Designing a nanobody against an acyl-CoA thioesterase

The target is acyl-CoA thioesterase from Paracoccus liaowanqingii: MVISPIPTFRYPISISSEEIDAMGHVNNAVYLHWVQEAVVNYWRRNSPAEAQSEFLWVALKHEITYRIPLFFGDDVEALVTATGARGSRATFMTEFKRGSQLAADVRSVWGCVDAVTRRPRRISDDIAASFFE

The starting nanobody, numbered sequentially along its chain, is: QVQLVESGGGLVQAGGSLRLSCAASGRTFSTYDMAWFRQAPGKEREFVAAVYRGGNTDYADSVKGRFTISRDNAKNTVFLQMNSLKPEDTAVYYCAAIPRDVGGTRASDAAYWGQGTQVTVSS

This is the structural model for those sequences.
Amino acid sequence: MVISPIPTFRYPISISSEEIDAMGHVNNAVYLHWVQEAVVNYWRRNSPAEAQSEFLWVALKHEITYRIPLFFGDDVEALVTATGARGSRATFMTEFKRGSQLAADVRSVWGCVDAVTRRPRRISDDIAASFFE
Amino acid sequence: QVQLVESGGGLVQAGGSLRLSCAASGRTFSTYDMAWFRQAPGKEREFVAAVYRGGNTDYADSVKGRFTISRDNAKNTVFLQMNSLKPEDTAVYYCAAIPRDVGGTRASDAAYWGQGTQVTVSS
């Protein structure tokens, strides 16, 4: 199924001083934490309440490109776009921006699993619609 | 073009309960996540609770287990049930509408605000 253009979900990032490494900028590993926060928040805001108790999402792959460093006090937003869903998997692009500057971009694959059995679950049409409208 | 009107505030003794209501005019519930914020004298406005368009909820740590947010989409109304009230809960409580494409629950993320309702908890 061809996926139509979809809205970008904006998630504000709060940079804490504990996230700053010895080089004086945000530790590269912290971006993965931010991806998880942004995508999980996207799910929570848009999914039916019942789905949150039935399904879990497991990150399967992140591909990160670091472009400019971020520092404590920077005003950063994550811009999340769901780019596809097939079977039990969904794909996302997350861009971290400081104003108009792209600081990093992340391509991610997430797997949908049953909250109880932890086995893969097909993403139903209703669940897909909550990301792709 | 969207109006939010809070009601249900008042004076209550510590340990008591209040139920706040927020009536929305327009299409707020089909387009927005709904939230309650509060502002004590001399402090910044702070997040209290949110109920999202799908029914999921989030709460500030300070109110978890004591407050319950809910929405009635048929009546375009949001409620905040406040139990086990403490003097620290004294504030003006504001209803807010947050656009669905905005993931934050900061005051700056809200597009529309009510005028507020005073809650005063006496010791």

Every structure and outcome here is a computed prediction, and none rests on a binding measurement.

Round 1. The starting nanobody is the first reference, the design to beat. Its CDR3 residue Asp101 shares a backbone-to-backbone hydrogen bond with target Arg10. Is asparagine in place of Asp101 bad news for binding? Result: No, predicted binding rises, and this variant becomes the reference. Asparagine keeps the same bond while dropping the negative charge, and the contacts alone do not explain the gain.

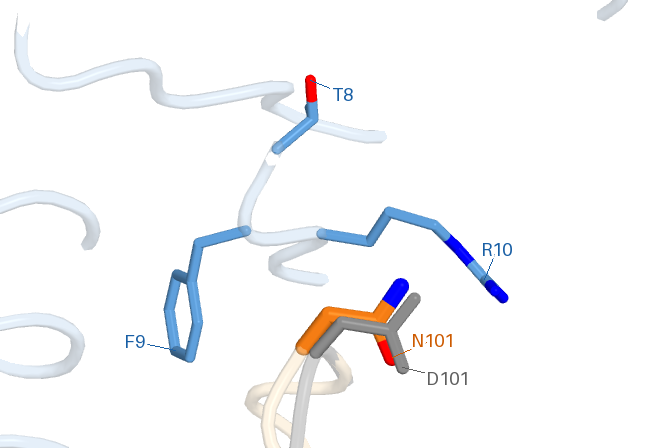
Asparagine in place of Asp101 near target Thr8, Phe9 and Arg10, with the old side chain gray, the new one orange and target residues blue. Dashes in these pictures mark polar contacts in a single prediction; the description keeps to bonds found in a majority of the models.

Round 2. In CDR2, Asn56 hydrogen-bonds to the backbone of target Arg44 and Ser47 and rests against Ala49 and Gln52. In CDR3, the Gly104 backbone bonds to target Arg45. Do leucine in place of Asn56 and tyrosine in place of Gly104 make the association less stable? Result: Yes, it is predicted to be far less stable, with no reliable pose. Lost polar bonds at 56 or added bulk at 104 could each be responsible.

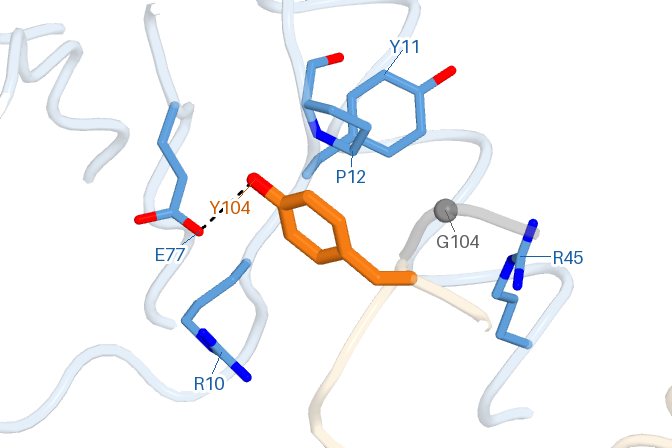
Tyrosine in place of Gly104, with target Arg10, Tyr11, Pro12 and Arg45.

Round 3. This variant has aspartate in place of Tyr52, leucine in place of Asn56, valine in place of Ile98 and leucine in place of Asn101. In the reference, Tyr52 lies against target Arg45, Ile98 grazes it, and the two asparagines bond to the target's backbone. What is the outcome for complex formation? Result: It is predicted to be strongly disfavoured. No convincing complex emerges, and the four changes cannot be judged separately.

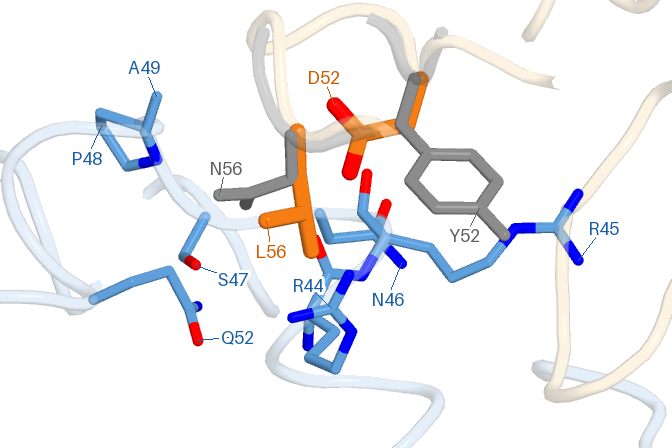
Leucine in place of Asn56 and aspartate in place of Tyr52, laid onto the earlier design's pose near target Arg44, Arg45, Ser47 and Ala49.

Round 4. Asp58 in CDR2 forms a salt bridge with target Arg44. You need a binder at least as good as the reference. Does proline in place of Asp58 clear that bar? Result: No, it is predicted to fall far short. Proline makes no lasting contact. The binder's Pro99 gains a bond to target Arg45, but Thr57, Arg100 and Gly103 each lose one with the target. Removing the charge and constraining the backbone probably unsettle the fit.

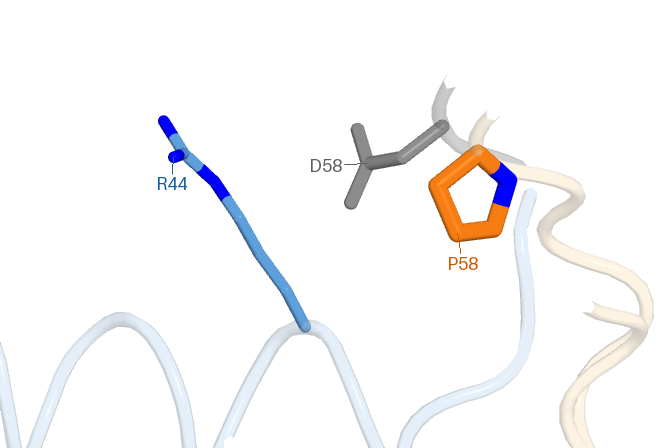
Proline in place of Asp58, with target Arg44.

Round 5. Tyr52 in CDR2 leans on target Arg45. Is there any binding penalty from lysine in place of Tyr52? Result: Yes, a large predicted penalty, and the binder finds no dependable pose. An aromatic ring offers arginine a flat surface, whereas lysine removes that surface and may add charge repulsion.

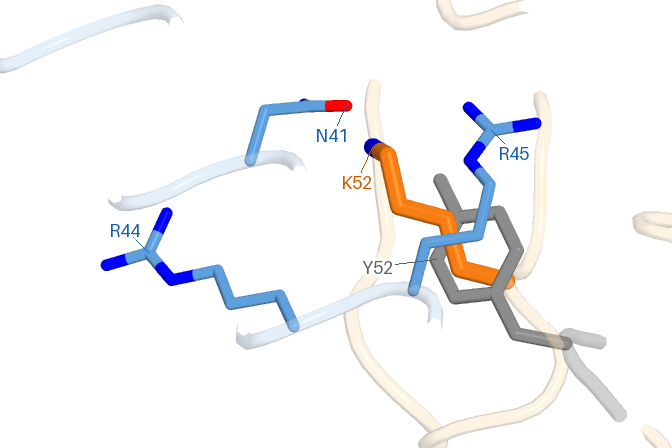
Lysine in place of Tyr52, with target Asn41, Arg44 and Arg45.

Round 6. Binder Asp33 (CDR1) and Asp58 form salt bridges with target Arg45 and Arg44 respectively, while Gly54 and Asn101 pair backbones with target Ala49 and Arg10. Are tyrosines in place of Asp33 and Asp58, valine in place of Gly54 and tryptophan in place of Asn101 bad news for binding? Result: Yes, predicted binding suffers badly, leaving no trustworthy pose. Two salt bridges are removed and all four positions grow bulkier, so no single cause can be named.

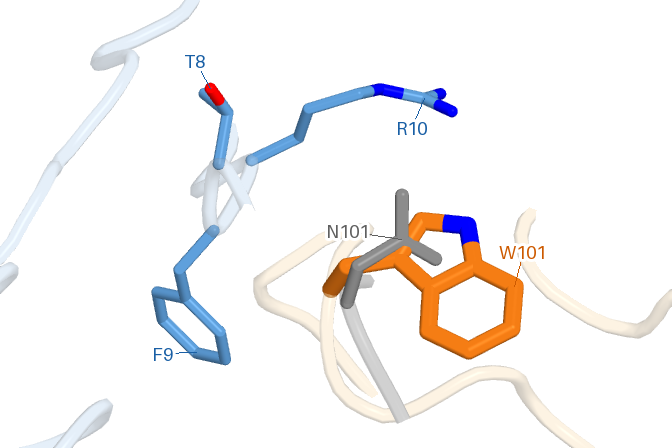
Tryptophan in place of Asn101, laid onto the earlier design's pose near target Thr8, Phe9 and Arg10.

Round 7. The changes are serine in place of Asp33, lysine in place of Tyr52, isoleucine in place of Thr57 and serine in place of Gly103. Asp33 and Tyr52 engage target Arg45, while backbone bonds link Thr57 to target Arg44 and Gly103 to target Arg10 and Arg45. Does the association become less stable? Result: Yes, much less stable in the prediction, with the pose unresolved. Lys52 was damaging enough alone, so this says little about the other three.

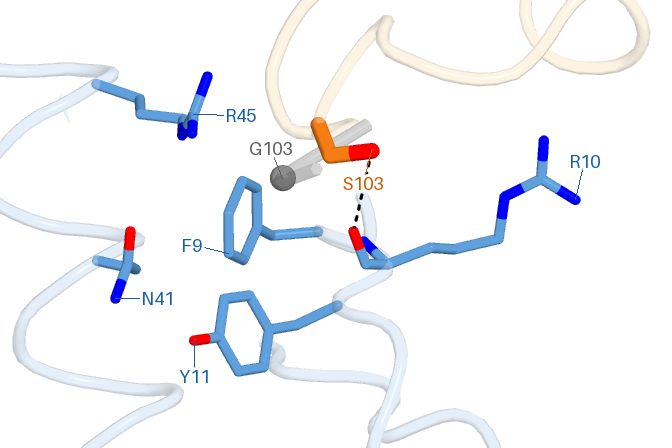
Serine in place of Gly103, with target Phe9, Arg10, Asn41 and Arg45.

Round 8. Binder Asn56 bonds to the backbone of target Arg44 and Ser47 and touches Ala49 and Gln52. How does isoleucine in place of Asn56 affect complex formation? Result: Complex formation is predicted to be heavily disfavoured. Isoleucine sits against target Arg44 and Gln52 but makes neither hydrogen bond, and binder Gly104 loses its bond to Arg45. Hydrophobic contact seems a poor substitute for an amide that satisfies exposed backbone groups.

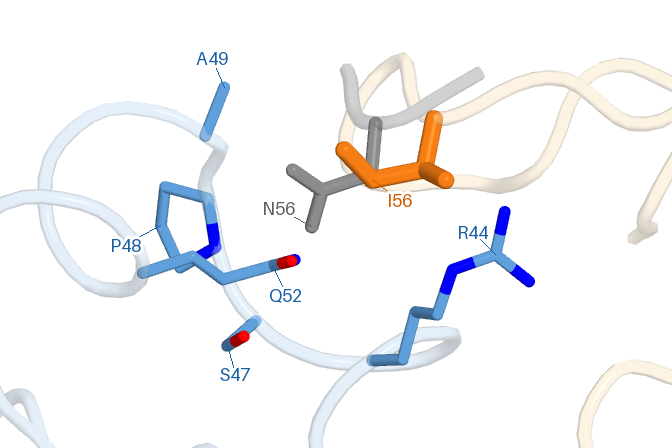
Isoleucine in place of Asn56, with target Arg44, Ser47, Ala49 and Gln52.

Round 9. Consider aspartate in place of Tyr52, whose ring lies against target Arg45. Is this variant at least as good as the reference? Result: No, it is predicted to fall well below it, without a credible pose. Both a positive and a negative side chain have now fared poorly here, suggesting that the ring matters more than charge pairing.

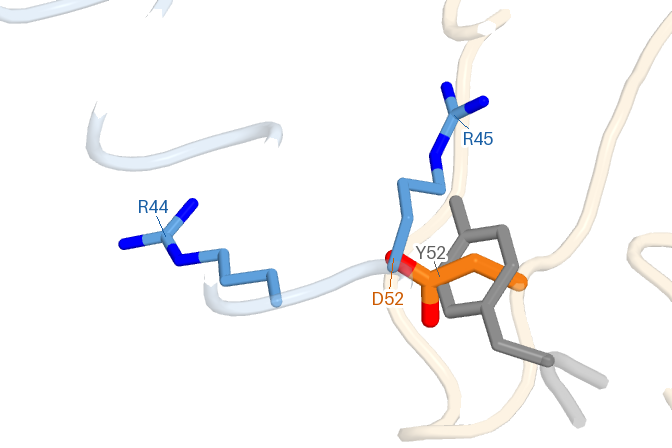
Aspartate in place of Tyr52, with target Arg44 and Arg45.

Round 10. Binder Gly104 reaches target Arg45 through a backbone hydrogen bond. Does leucine in place of Gly104 carry a binding penalty? Result: Yes, the predicted penalty is severe, and no settled pose appears. A side chain this large probably crowds the loop against the target, which would also fit the tyrosine in round 2.

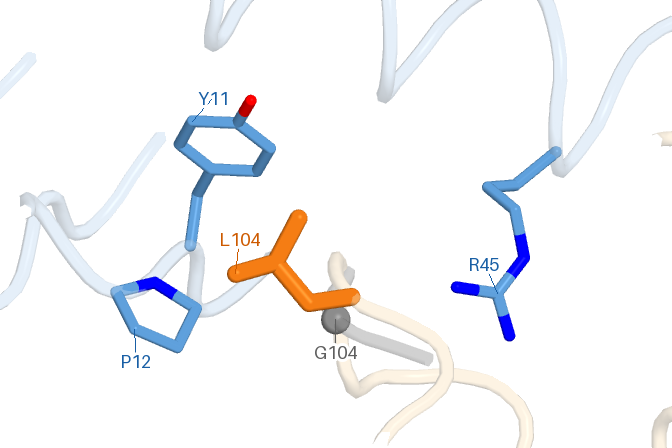
Leucine in place of Gly104, with target Tyr11, Pro12 and Arg45.

Round 11. The backbones of binder Asn101 and Gly104 bond to target Arg10 and Arg45 respectively. Are aspartate in place of Asn101 and serine in place of Gly104 bad news for binding? Result: Yes, predicted binding suffers. Asp101 keeps its bond, Ser104 trades the Arg45 bond for contact with target Pro12, and binder Asn56 lets go of Ser47. Undoing round 1 may account for the decline, so serine's own effect is unclear.

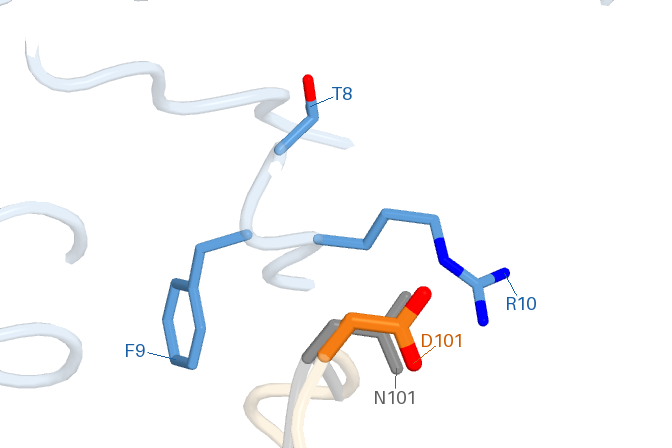
Aspartate in place of Asn101, with target Thr8, Phe9 and Arg10.

Round 12. Arg106 in CDR3 rests on target Pro12. Does leucine in place of Arg106 make the association less stable? Result: Yes, predicted stability drops. Leucine holds no consistent contact with the target, perhaps because it lacks arginine's reach.

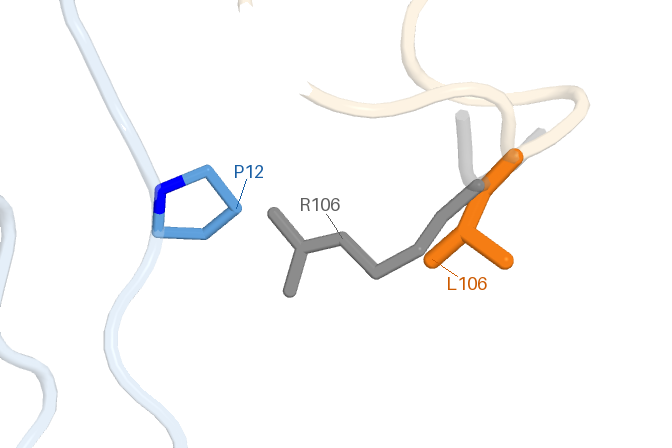
Leucine in place of Arg106, with target Pro12.

Round 13. This variant has serine in place of Asp33, aspartate in place of Pro99, glutamate in place of Val102 and threonine in place of Gly104. Asp33 forms a salt bridge with target Arg45, the backbones of Val102 and Gly104 bond to that arginine, and Pro99 has no regular contact. What happens to complex formation? Result: It is predicted to be strongly favoured, and all four changes enter the reference. Glu102 adds a salt bridge with target Arg10, Thr104 settles against Pro12, and both keep their backbone bonds. Ser33 only brushes Arg45, and Asp99 makes no stable contact. Binder Tyr52 gains a hydrogen bond to Arg45, while Arg53 and Arg100 gain packing on target Asn46 and Pro7 respectively. Gly103 loses its Arg45 bond and Arg106 leaves Pro12. The new charge pair and modest bulk at 104 are plausible contributors, but neither is tested alone.

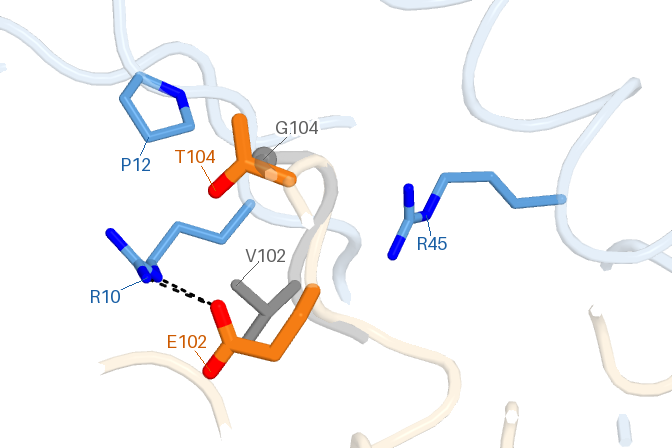
Glutamate in place of Val102 and threonine in place of Gly104, with target Arg10, Pro12 and Arg45.

Round 14. In CDR3, Ile98 only skims target Arg45, and Asp109 has no persistent contact. With valine in place of Ile98 and threonine in place of Asp109, does the binder at least match the reference? Result: Yes, it is predicted to surpass it, and both changes are kept. Neither position gains a contact, but binder Asn101 now reaches target Pro7. The benefit may come indirectly, through the shape of the loop.

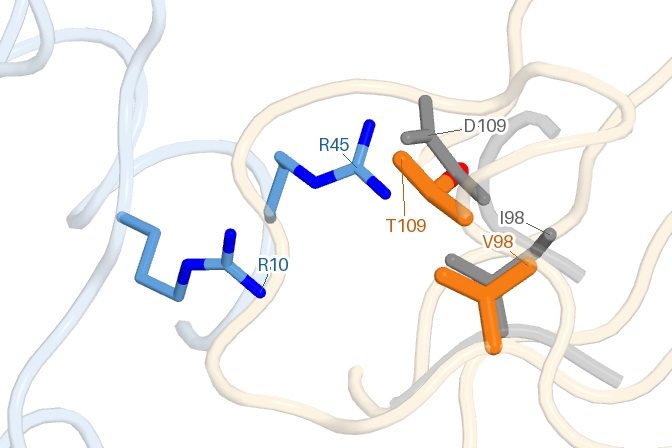
Valine in place of Ile98 and threonine in place of Asp109, with target Arg10 and Arg45.

Round 15. Binder Asn101 now nestles against target Pro7, Thr8 and Phe9 while pairing backbones with Arg10. Is there any binding penalty from aspartate in place of Asn101? Result: Yes, a heavy predicted penalty. Aspartate keeps the backbone bond and adds a salt bridge with Arg10, but gives up the packing. Binder Arg100 gains contact with target Glu133 yet loses its bond to Tyr42, while Arg53 loses packing on Asn46 and Asn56 its bond to Ser47. As in round 1, the neutral amide does better, possibly because a charge is costly to tuck against this stretch.

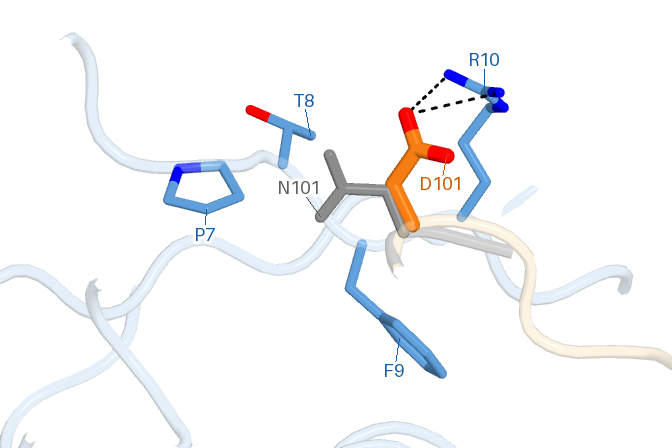
Aspartate in place of Asn101, with target Pro7, Thr8, Phe9 and Arg10.

Round 16. Binder Asn101 lies along target Pro7 to Arg10, and Glu102 has a salt bridge to Arg10 and a backbone bond to Arg45. Are tyrosines in place of Asn101 and Glu102 bad news for binding? Result: Yes, predicted binding falls sharply, and the pose becomes uncertain. Crowding and the loss of the charge pair may both contribute.

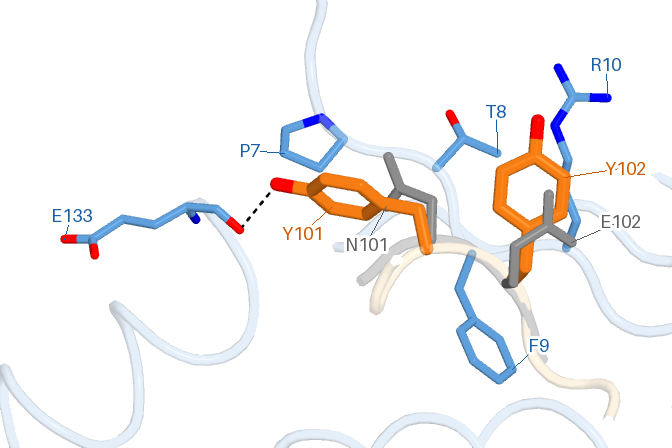
Tyrosines in place of Asn101 and Glu102, with target Pro7, Phe9, Arg10 and Glu133.

Round 17. Binder Arg53 packs against and bonds to target Asn46 and also bonds to the Glu133 backbone, while Gly103 pairs backbones with target Arg10. Do threonine in place of Arg53 and tryptophan in place of Gly103 make the association less stable? Result: Yes, the model has it far less stable, with no well-defined pose. Threonine may be too short, or tryptophan too large for so close a backbone approach.

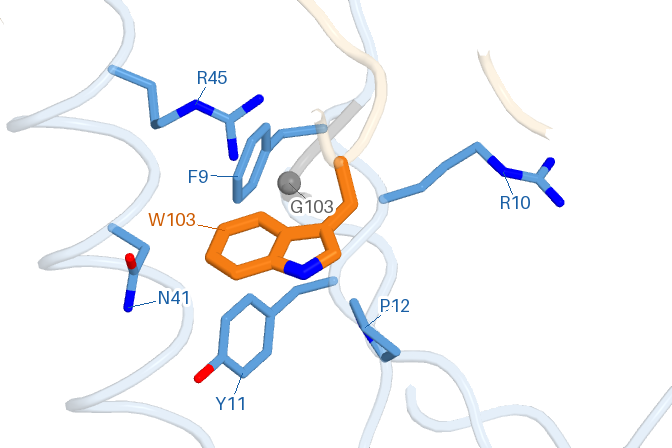
Tryptophan in place of Gly103, with target Phe9, Arg10, Pro12 and Arg45.

The best design comes from round 14. It carries Ser33, Val98, Asp99, Asn101, Glu102, Thr104 and Thr109, and is predicted to bind far better than the start, with a confidently modelled interface. Its sequence is: QVQLVESGGGLVQAGGSLRLSCAASGRTFSTYSMAWFRQAPGKEREFVAAVYRGGNTDYADSVKGRFTISRDNAKNTVFLQMNSLKPEDTAVYYCAAVDRNEGTTRASTAAYWGQGTQVTVSS

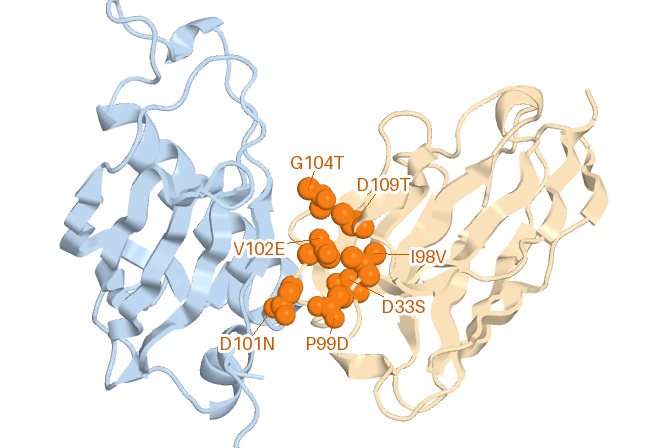
The whole final complex, with the target pale blue, the binder pale orange and side chains that differ from the start as orange spheres.

The predictions favour a binder that holds two parts of this target: the helix and loop from Tyr42 to Gln52, centred on Arg44 and Arg45, and the stretch from Pro7 to Pro12. In CDR2, they favour an aromatic ring at 52 against Arg45, an amide at 56 for the target's backbone and an acid at 58 for Arg44. The best design also keeps Arg53 on target Asn46, with backbone bonds from Gly54 and Thr57.

In CDR3, the predictions favour neutral asparagine at 101 and, though tested only alongside other changes, glutamate at 102 for Arg10 and threonine at 104 against Pro12. Gly103 pairs with the target's backbone, Thr105 bonds to Arg45, and Arg100 links target Pro7, Tyr42 and Asn46 with Ser130 and Glu133.

The changes to avoid are charged residues at 52, hydrophobic ones at 56, proline at 58, aspartate at 101, large side chains at 104 and probably bulk from 101 to 103. Salt bridges alone are a poor guide to predicted binding here: the best design does without the one from Asp33, and adding one at 101 comes with a large loss.